The target is the hydroxyphenylacetyl-CoA thioesterase PaaI from Actinomycetes.

Target sequence: MMQRDRASAALGMVVEVDLPGEAVVSMPVRDDMTNGFEITHGGMVFALADTAFAIACNEDHRVTVASGADITFLKSTRAGAMLTARAVRRTRSGRTGIYDVTVTDETGQTVAEFRGRSVTTDRTA

Starting nanobody, numbered sequentially along the chain: QVQLVESGGGLVQAGGSLRLSCAASGRGIEIFVMGWFRQAPGKERDIVAAIFFGEDKTYYADSVKGRFTISRDNAKNTVYLQMNSLKPEDTAVYYCNALVLDEDTGIIYFSWGQGTQVTVSS

This is the structural model for those sequences.
Amino acid sequence: MMQRDRASAALGMVVEVDLPGEAVVSMPVRDDMTNGFEITHGGMVFALADTAFAIACNEDHRVTVASGADITFLKSTRAGAMLTARAVRRTRSGRTGIYDVTVTDETGQTVAEFRGRSVTTDRTA
Amino acid sequence: QVQLVESGGGLVQAGGSLRLSCAASGRGIEIFVMGWFRQAPGKERDIVAAIFFGEDKTYYADSVKGRFTISRDNAKNTVYLQMNSLKPEDTAVYYCNALVLDEDTGIIYFSWGQGTQVTVSS
């Protein structure tokens, strides 16, 4: 998964855990990731959570893709923060999976909660 | 629990150099990231540099790129921050930190050192 993920690499994301149904991804917040209020862009937080979800849900040789996602932003951050996303499988039934992602900052506070819904295809990676 | 012990701070003239070190110890842990944050008086604590153990990648805040270098010695479980071309704006308490997995509980957390003062006089 990560050897071909050029977007996550460009955003400075680093994979710490890549296991079936579990992923941990870290990302420093750069100055170019903030909005006009100097708060980390919600799209950057979403991209981090989505990356962790994508890794966690691709559990085997079959390609699994996102079919939907929700995010709730709980705390703002700014440049100079370090964000960590942990994705875990909540359930998998047939070709459908549900994965929860919690994003935390360097103080241990929750920045966002994300739920991803996946569909496993017949294609092989 | 991981323990982080910092050293190397002090007073230096602008344009000078300092080298900070941070030694990590602990059992039953996996270190994902080690790095440095700094906090100047009246300011928030901001990341300075980090080294990611899994991919052996580094990160630098824009304000220190080209002047600071982070490195590690795996045999000693120690990271270093070489700070060159120091400016008065670099004056802060520098904190070593680590993102750690406790292998027994599965809990992932940041751990922090006690901090070391760096003062750059003009």

Every structure and binding outcome here was computed, and nothing was measured.

The first trial, p.Leu99His in CDR3, was predicted to bind much worse than the starting design, which served as the reference. Leu99 had only grazed the target's Thr84, whereas histidine formed a hydrogen bond with the target's Glu16. Despite gains nearby, the binder's Phe52, Gly106 and Phe110 lost their respective contacts with target Pro28, Arg86 and Met82. The new bond may have cost too much in overall fit.

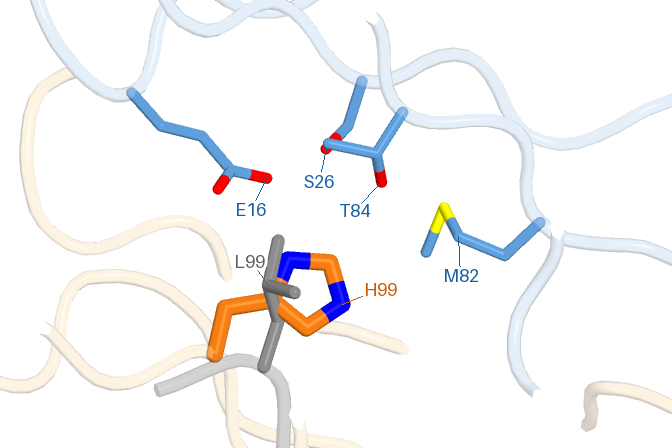
p.Leu99His near target Glu16, Ser26, Met82 and Thr84, with the old side chain gray, the new one orange and target residues blue. Only one of the repeated predictions is pictured each time, with dashes for its possible hydrogen bonds; the text goes by what most predictions agree on, which may be fewer bonds.

Trial 2 combined p.Tyr59Ile, p.Gly106Asp and p.Phe110Val, and was expected to reduce affinity sharply. In the reference, Tyr59 in CDR2 lay against target Pro28 and Arg30. In CDR3, the Gly106 backbone hydrogen-bonded to target Arg86, and Phe110 rested on target Met82, Asp105 and Glu106. The variant could not be placed reliably, and no single replacement could be blamed.

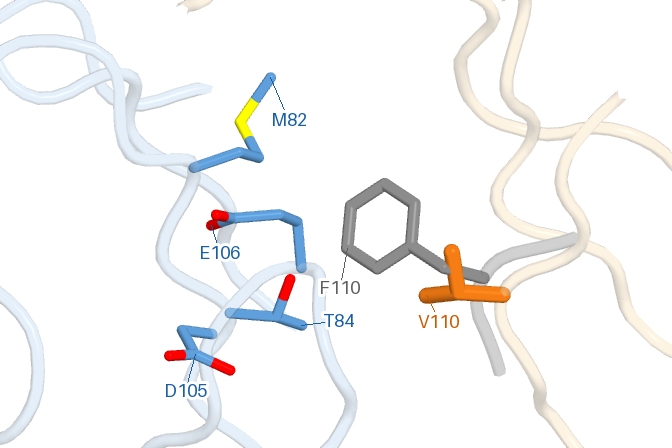
p.Phe110Val overlaid on the reference pose, with target Met82, Thr84, Asp105 and Glu106.

With p.Tyr59Leu, p.Leu99Ala and p.Ile108Val, trial 3 was far less likely to bind, by the model. All three shrank a side chain, including CDR3's Ile108, which had nestled against target Val24 and Arg86. Lost nonpolar surface was a plausible cause, but no dependable complex emerged to show it.

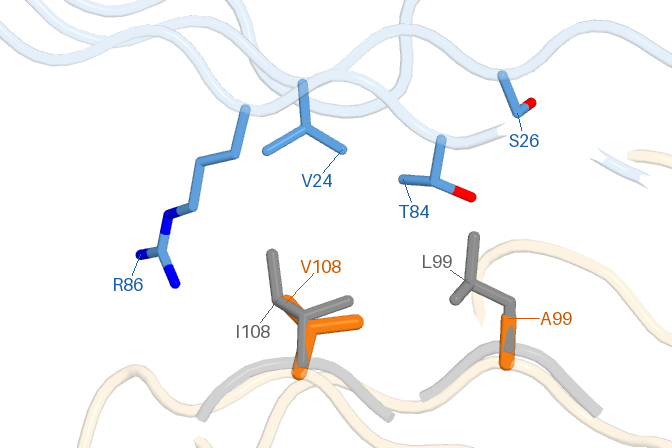
p.Ile108Val and p.Leu99Ala on the reference pose, beside target Val24, Ser26, Thr84 and Arg86.

Trial 4 made p.Tyr59Phe alone and was predicted to impair binding severely. Only a hydroxyl was removed from the ring that had met target Pro28 and Arg30, yet the binding position became uncertain. The old contacts did not explain why that group should matter so much.

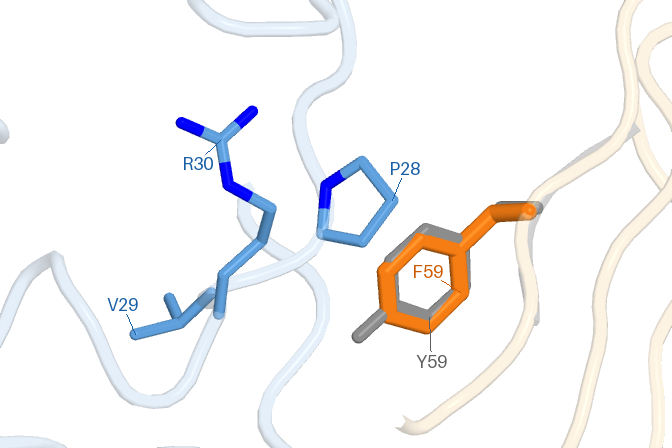
p.Tyr59Phe overlaid on the reference pose, near target Pro28, Val29 and Arg30.

In trial 5, p.Phe32Asp in CDR1 was predicted to bind far worse. Phe32 had covered target Glu16 and Val17, and the variant found no convincing position. Aspartate probably offered too little surface while bringing a negative charge close to that glutamate.

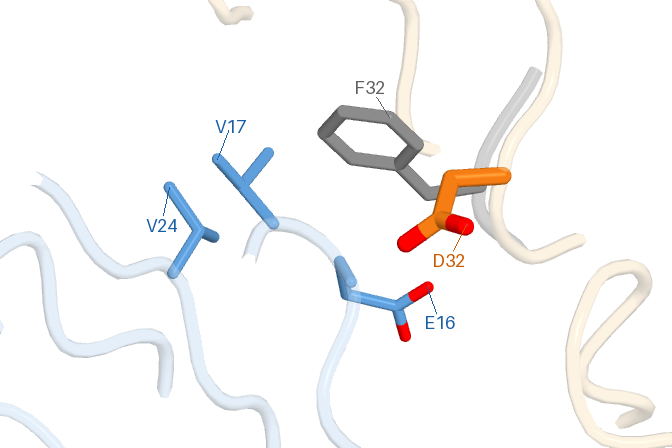
p.Phe32Asp on the reference pose, facing target Glu16, Val17 and Val24.

Trial 6, p.Ala50Gly in CDR2, was expected to reduce affinity greatly. Ala50 had made only glancing contact with target Met82, yet the model could not settle on a complex without its methyl group. Glycine may have loosened the binder's own strand.

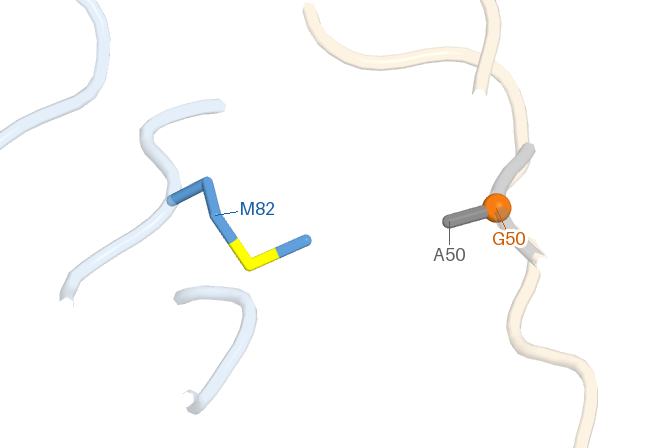
p.Ala50Gly overlaid on the reference pose, next to target Met82.

Trial 7 brought together p.Phe52Tyr, p.Leu99Glu and p.Ile108Val, and was much less likely to bind, by the model. Phe52 in CDR2 had sat in a hydrophobic patch formed by target Val14, Pro28 and Met82, where an added hydroxyl might be unwelcome. With a new charge at 99, a shorter side chain at 108 and no trustworthy structure, the cause remained open.

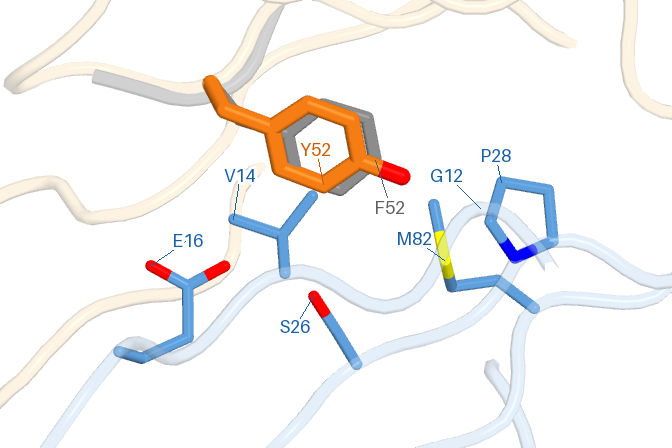
p.Phe52Tyr on the reference pose, among target Val14, Glu16, Ser26, Pro28 and Met82.

In trial 8, p.Ile107Glu in CDR3 was predicted to improve binding. Ile107 had made no consistent contact, while glutamate just reached target Arg86. No salt bridge appeared, so the benefit may have come from looser charge attraction or from replacing an exposed hydrophobic group. This design became the reference.

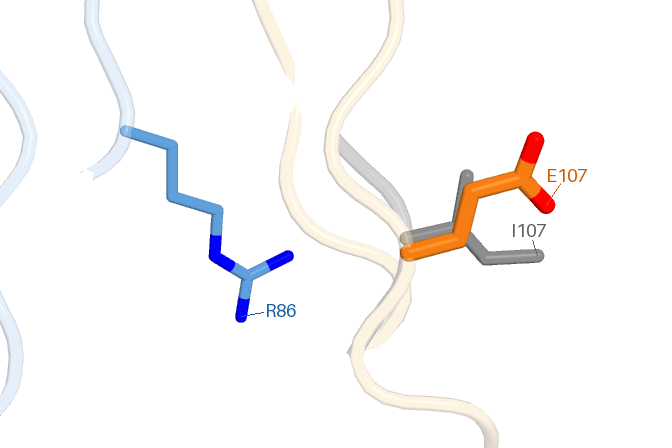
p.Ile107Glu beside target Arg86.

Trial 9, p.Tyr59Gln, was predicted to bind much worse. In the new reference Tyr59 leaned on target Pro28, and the glutamine variant could not be positioned with confidence. Since neither a plain ring nor a polar chain had substituted for it, the site seemed to need both features of tyrosine.

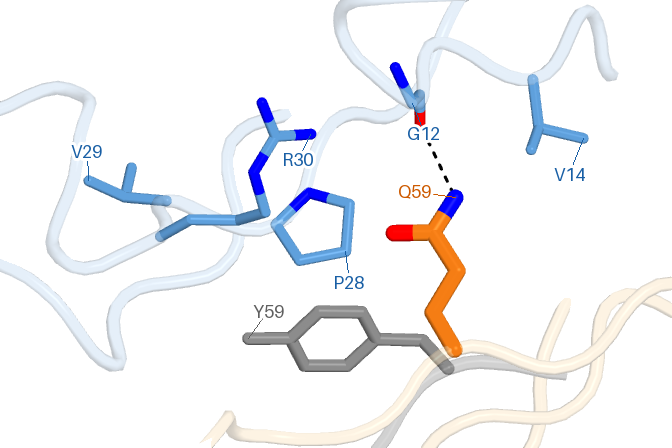
p.Tyr59Gln near target Val14, Pro28, Val29 and Arg30.

For p.Phe110Lys in trial 10, the prediction was a large loss of affinity. The nanobody adopted a different pose, trading the ring's contacts with target Met82, Asp105 and Glu106 for a salt bridge to target Asp18 and hydrogen bonds to the backbone of target Ile55 and Asn58. A flexible, charged chain apparently could not hold the original site.

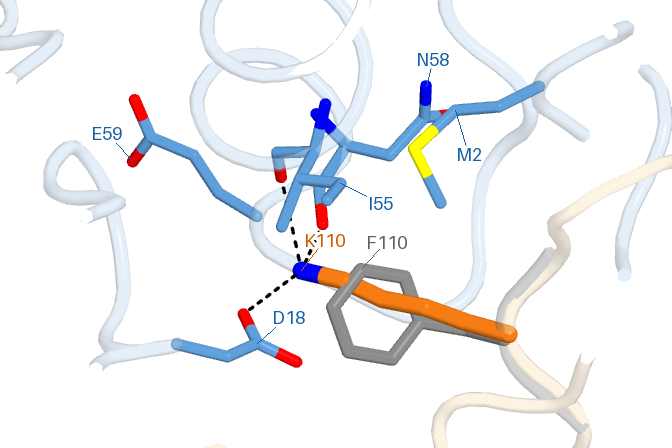
p.Phe110Lys with the old binder laid onto the new pose, near target Asp18, Ile55 and Asn58.

Trial 11, p.Glu55Arg in CDR2, left predicted binding about the same. Glu55 had rested against target Val14 and hydrogen-bonded to the backbone of target Val15, and arginine kept only the Val14 contact. Neither that bond nor the sign of the charge seemed critical. The reference kept its glutamate.

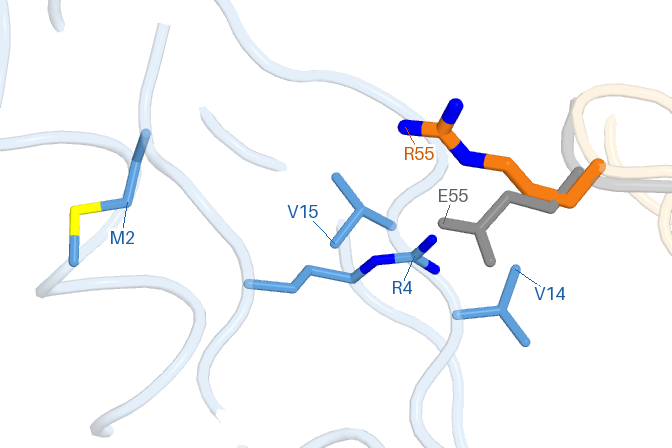
p.Glu55Arg with target Met2, Arg4, Val14 and Val15.

In trial 12, p.Phe32Trp was predicted to impair binding strongly. Tryptophan retained the contacts with target Glu16 and Val17 and also reached target Val24, so the contacts did not account for the loss. Together with the aspartate result, this suggested a site closely matched to phenylalanine.

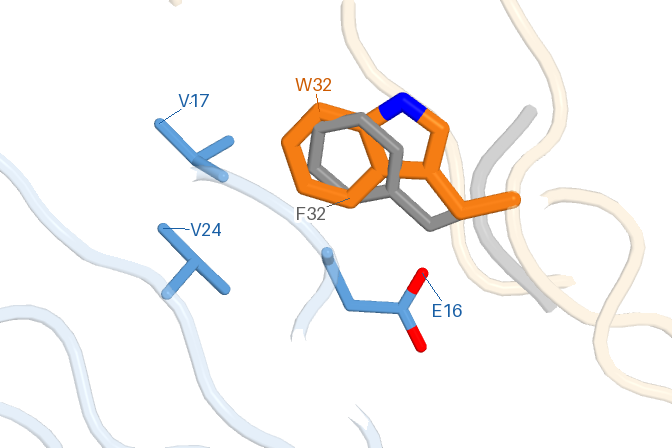
p.Phe32Trp against target Glu16, Val17 and Val24.

Trial 13, p.Phe110Ile, was far less likely to bind, by the model. No reliable complex formed once a branched side chain replaced the ring lying on target Met82, Asp105 and Glu106. Hydrophobicity alone appeared insufficient here.

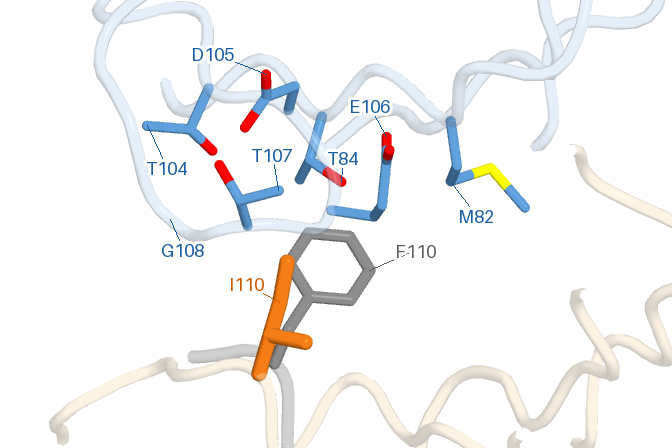
p.Phe110Ile overlaid on the reference pose, near target Met82, Thr84, Asp105 and Glu106.

A steep drop in affinity was expected for p.Leu99Val in trial 14. Valine brushed target Thr84 just as leucine had, leaving the contacts no guide. Given the histidine result too, Leu99 may have mattered mainly for the shape of CDR3.

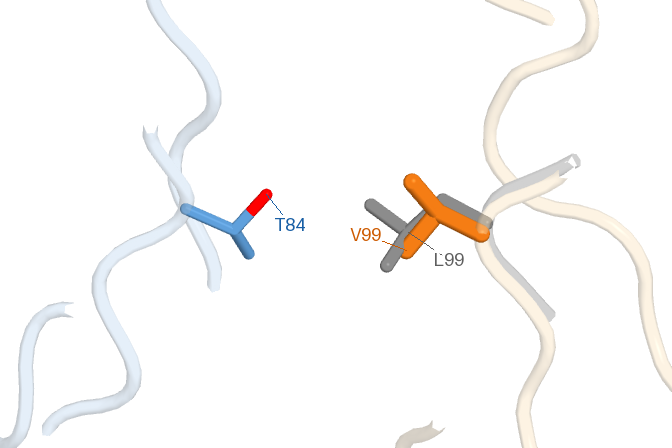
p.Leu99Val beside target Thr84.

Trial 15, p.Val33Asn in CDR1, was predicted to bind better. Val33 had only skimmed target Glu16, Ser26 and Met82, whereas asparagine hydrogen-bonded to Glu16. Its amide was a natural donor for that carboxylate, and position 33 seemed a less disruptive place to supply one than position 99. The replacement joined p.Ile107Glu in the reference.

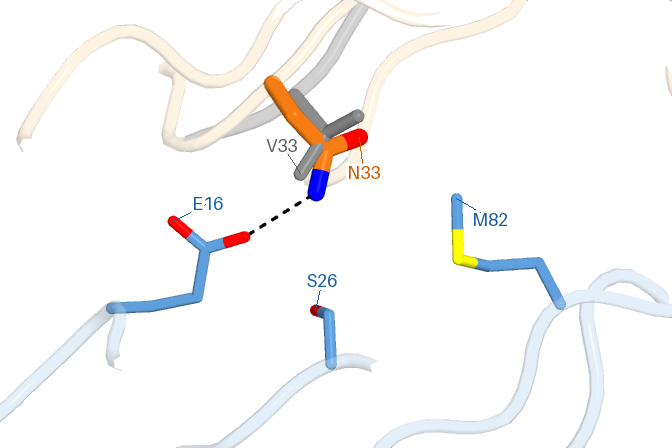
p.Val33Asn with target Glu16, Ser26 and Met82.

In trial 16, p.Phe110His made little difference to predicted binding. Histidine stayed against target Glu106 but gave up Met82 and Asp105. Set beside lysine and isoleucine, both tried on the previous reference, this suggested that a flat ring was the important feature. The reference was unchanged.

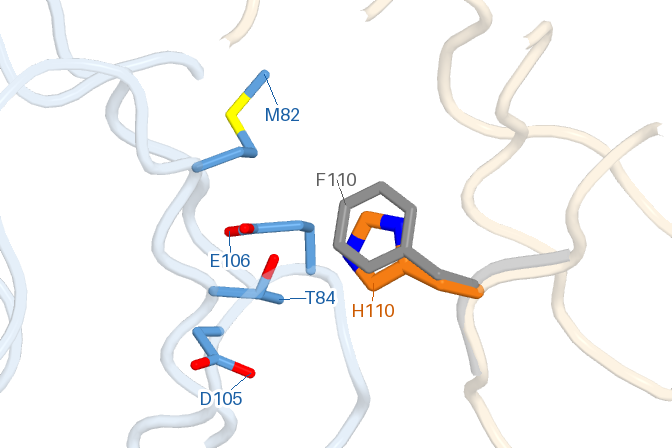
p.Phe110His near target Met82, Thr84, Asp105 and Glu106.

Trial 17, p.Glu55Gly, was expected to reduce affinity substantially. The contacts with target Val14 and Val15 disappeared, the pose shifted, and the binder's Phe52 came away from target Pro28. Because arginine had been tolerated, the position probably needed a side chain long enough to reach Val14, though glycine could also have made the loop too flexible.

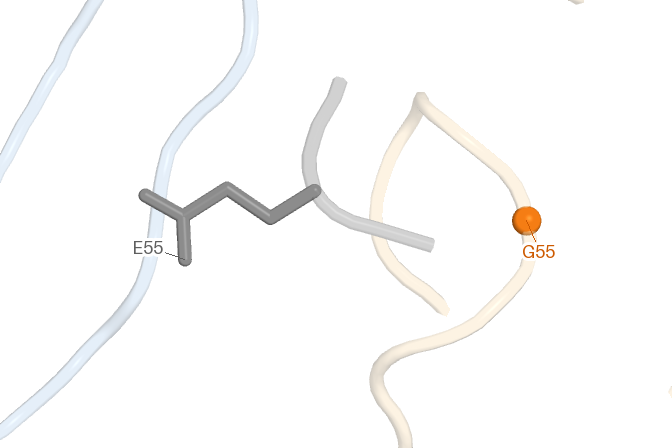
p.Glu55Gly, with the old binder laid onto the new pose and no target residue close enough to draw.

Trial 18 combined p.Gly54Arg and p.Lys57Thr in CDR2 with p.Phe110His, and was predicted to improve binding. Gly54 had lacked any stable contact, while arginine lay against target Glu16, a complementary charge, though without a salt bridge. Thr57 grazed target Val14 as lysine had, and His110 again met only target Glu106. Since p.Phe110His alone had been neutral, the gain probably involved the CDR2 replacements, but neither was tested separately. All three were kept.

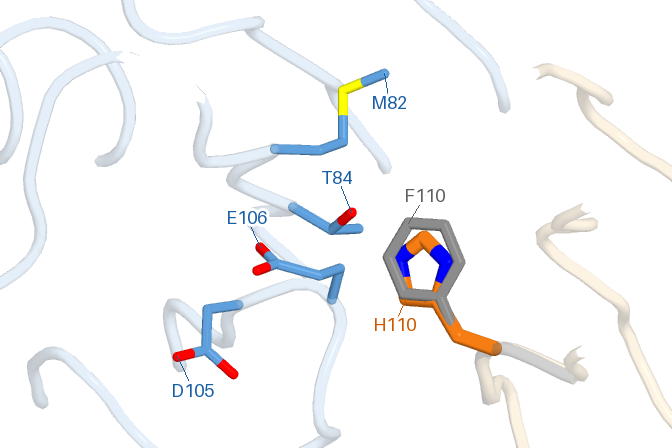
p.Phe110His in the combined variant, with target Met82, Thr84, Asp105 and Glu106.

That design was the best overall, carrying p.Val33Asn, p.Gly54Arg, p.Lys57Thr, p.Ile107Glu and p.Phe110His. It was predicted to bind far better than the starting nanobody, with a confidently modelled interface.

Final sequence: QVQLVESGGGLVQAGGSLRLSCAASGRGIEIFNMGWFRQAPGKERDIVAAIFFREDTTYYADSVKGRFTISRDNAKNTVYLQMNSLKPEDTAVYYCNALVLDEDTGEIYHSWGQGTQVTVSS

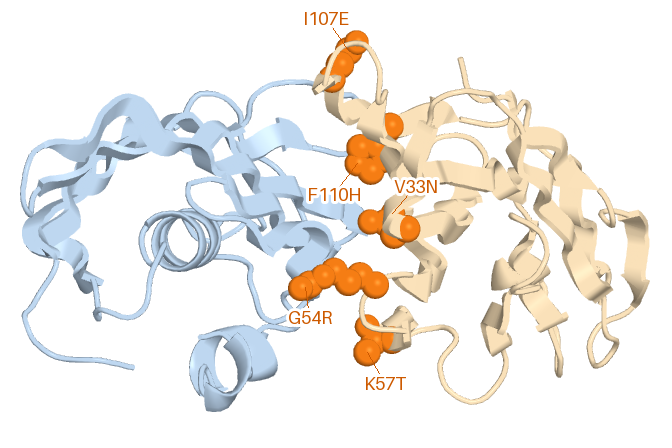
The final complex, with the target pale blue, the binder pale orange and side chains that differ from the start as orange spheres.

For this target, the predictions favored preserving the binder's close-fitting rings: Phe32 on target Glu16 and Val17, Tyr59 on target Pro28, and phenylalanine or histidine at 110 against target Glu106. They also favored keeping Ala50, Leu99 and a long side chain at 55 beside target Val14. Phe52 on the target's hydrophobic patch, and Gly106 and Ile108 by target Arg86, stayed in the interface but were never varied alone. The framework contributed too, though it went untested: Glu44 and Asp46 formed salt bridges with target Arg78, Ile47 paired backbones with target Gly80, and Phe37 and Trp112 lay against target Glu106.

Predicted gains came from polar side chains at previously underused positions: a hydrogen-bond donor at 33 for target Glu16, an acid at 107 near target Arg86 and, less certainly, arginine at 54. The model disfavored glycine at 50 or 55, non-aromatic side chains at 110, and even conservative replacements at 32, 59 and 99, where an added contact was no guarantee of better predicted binding.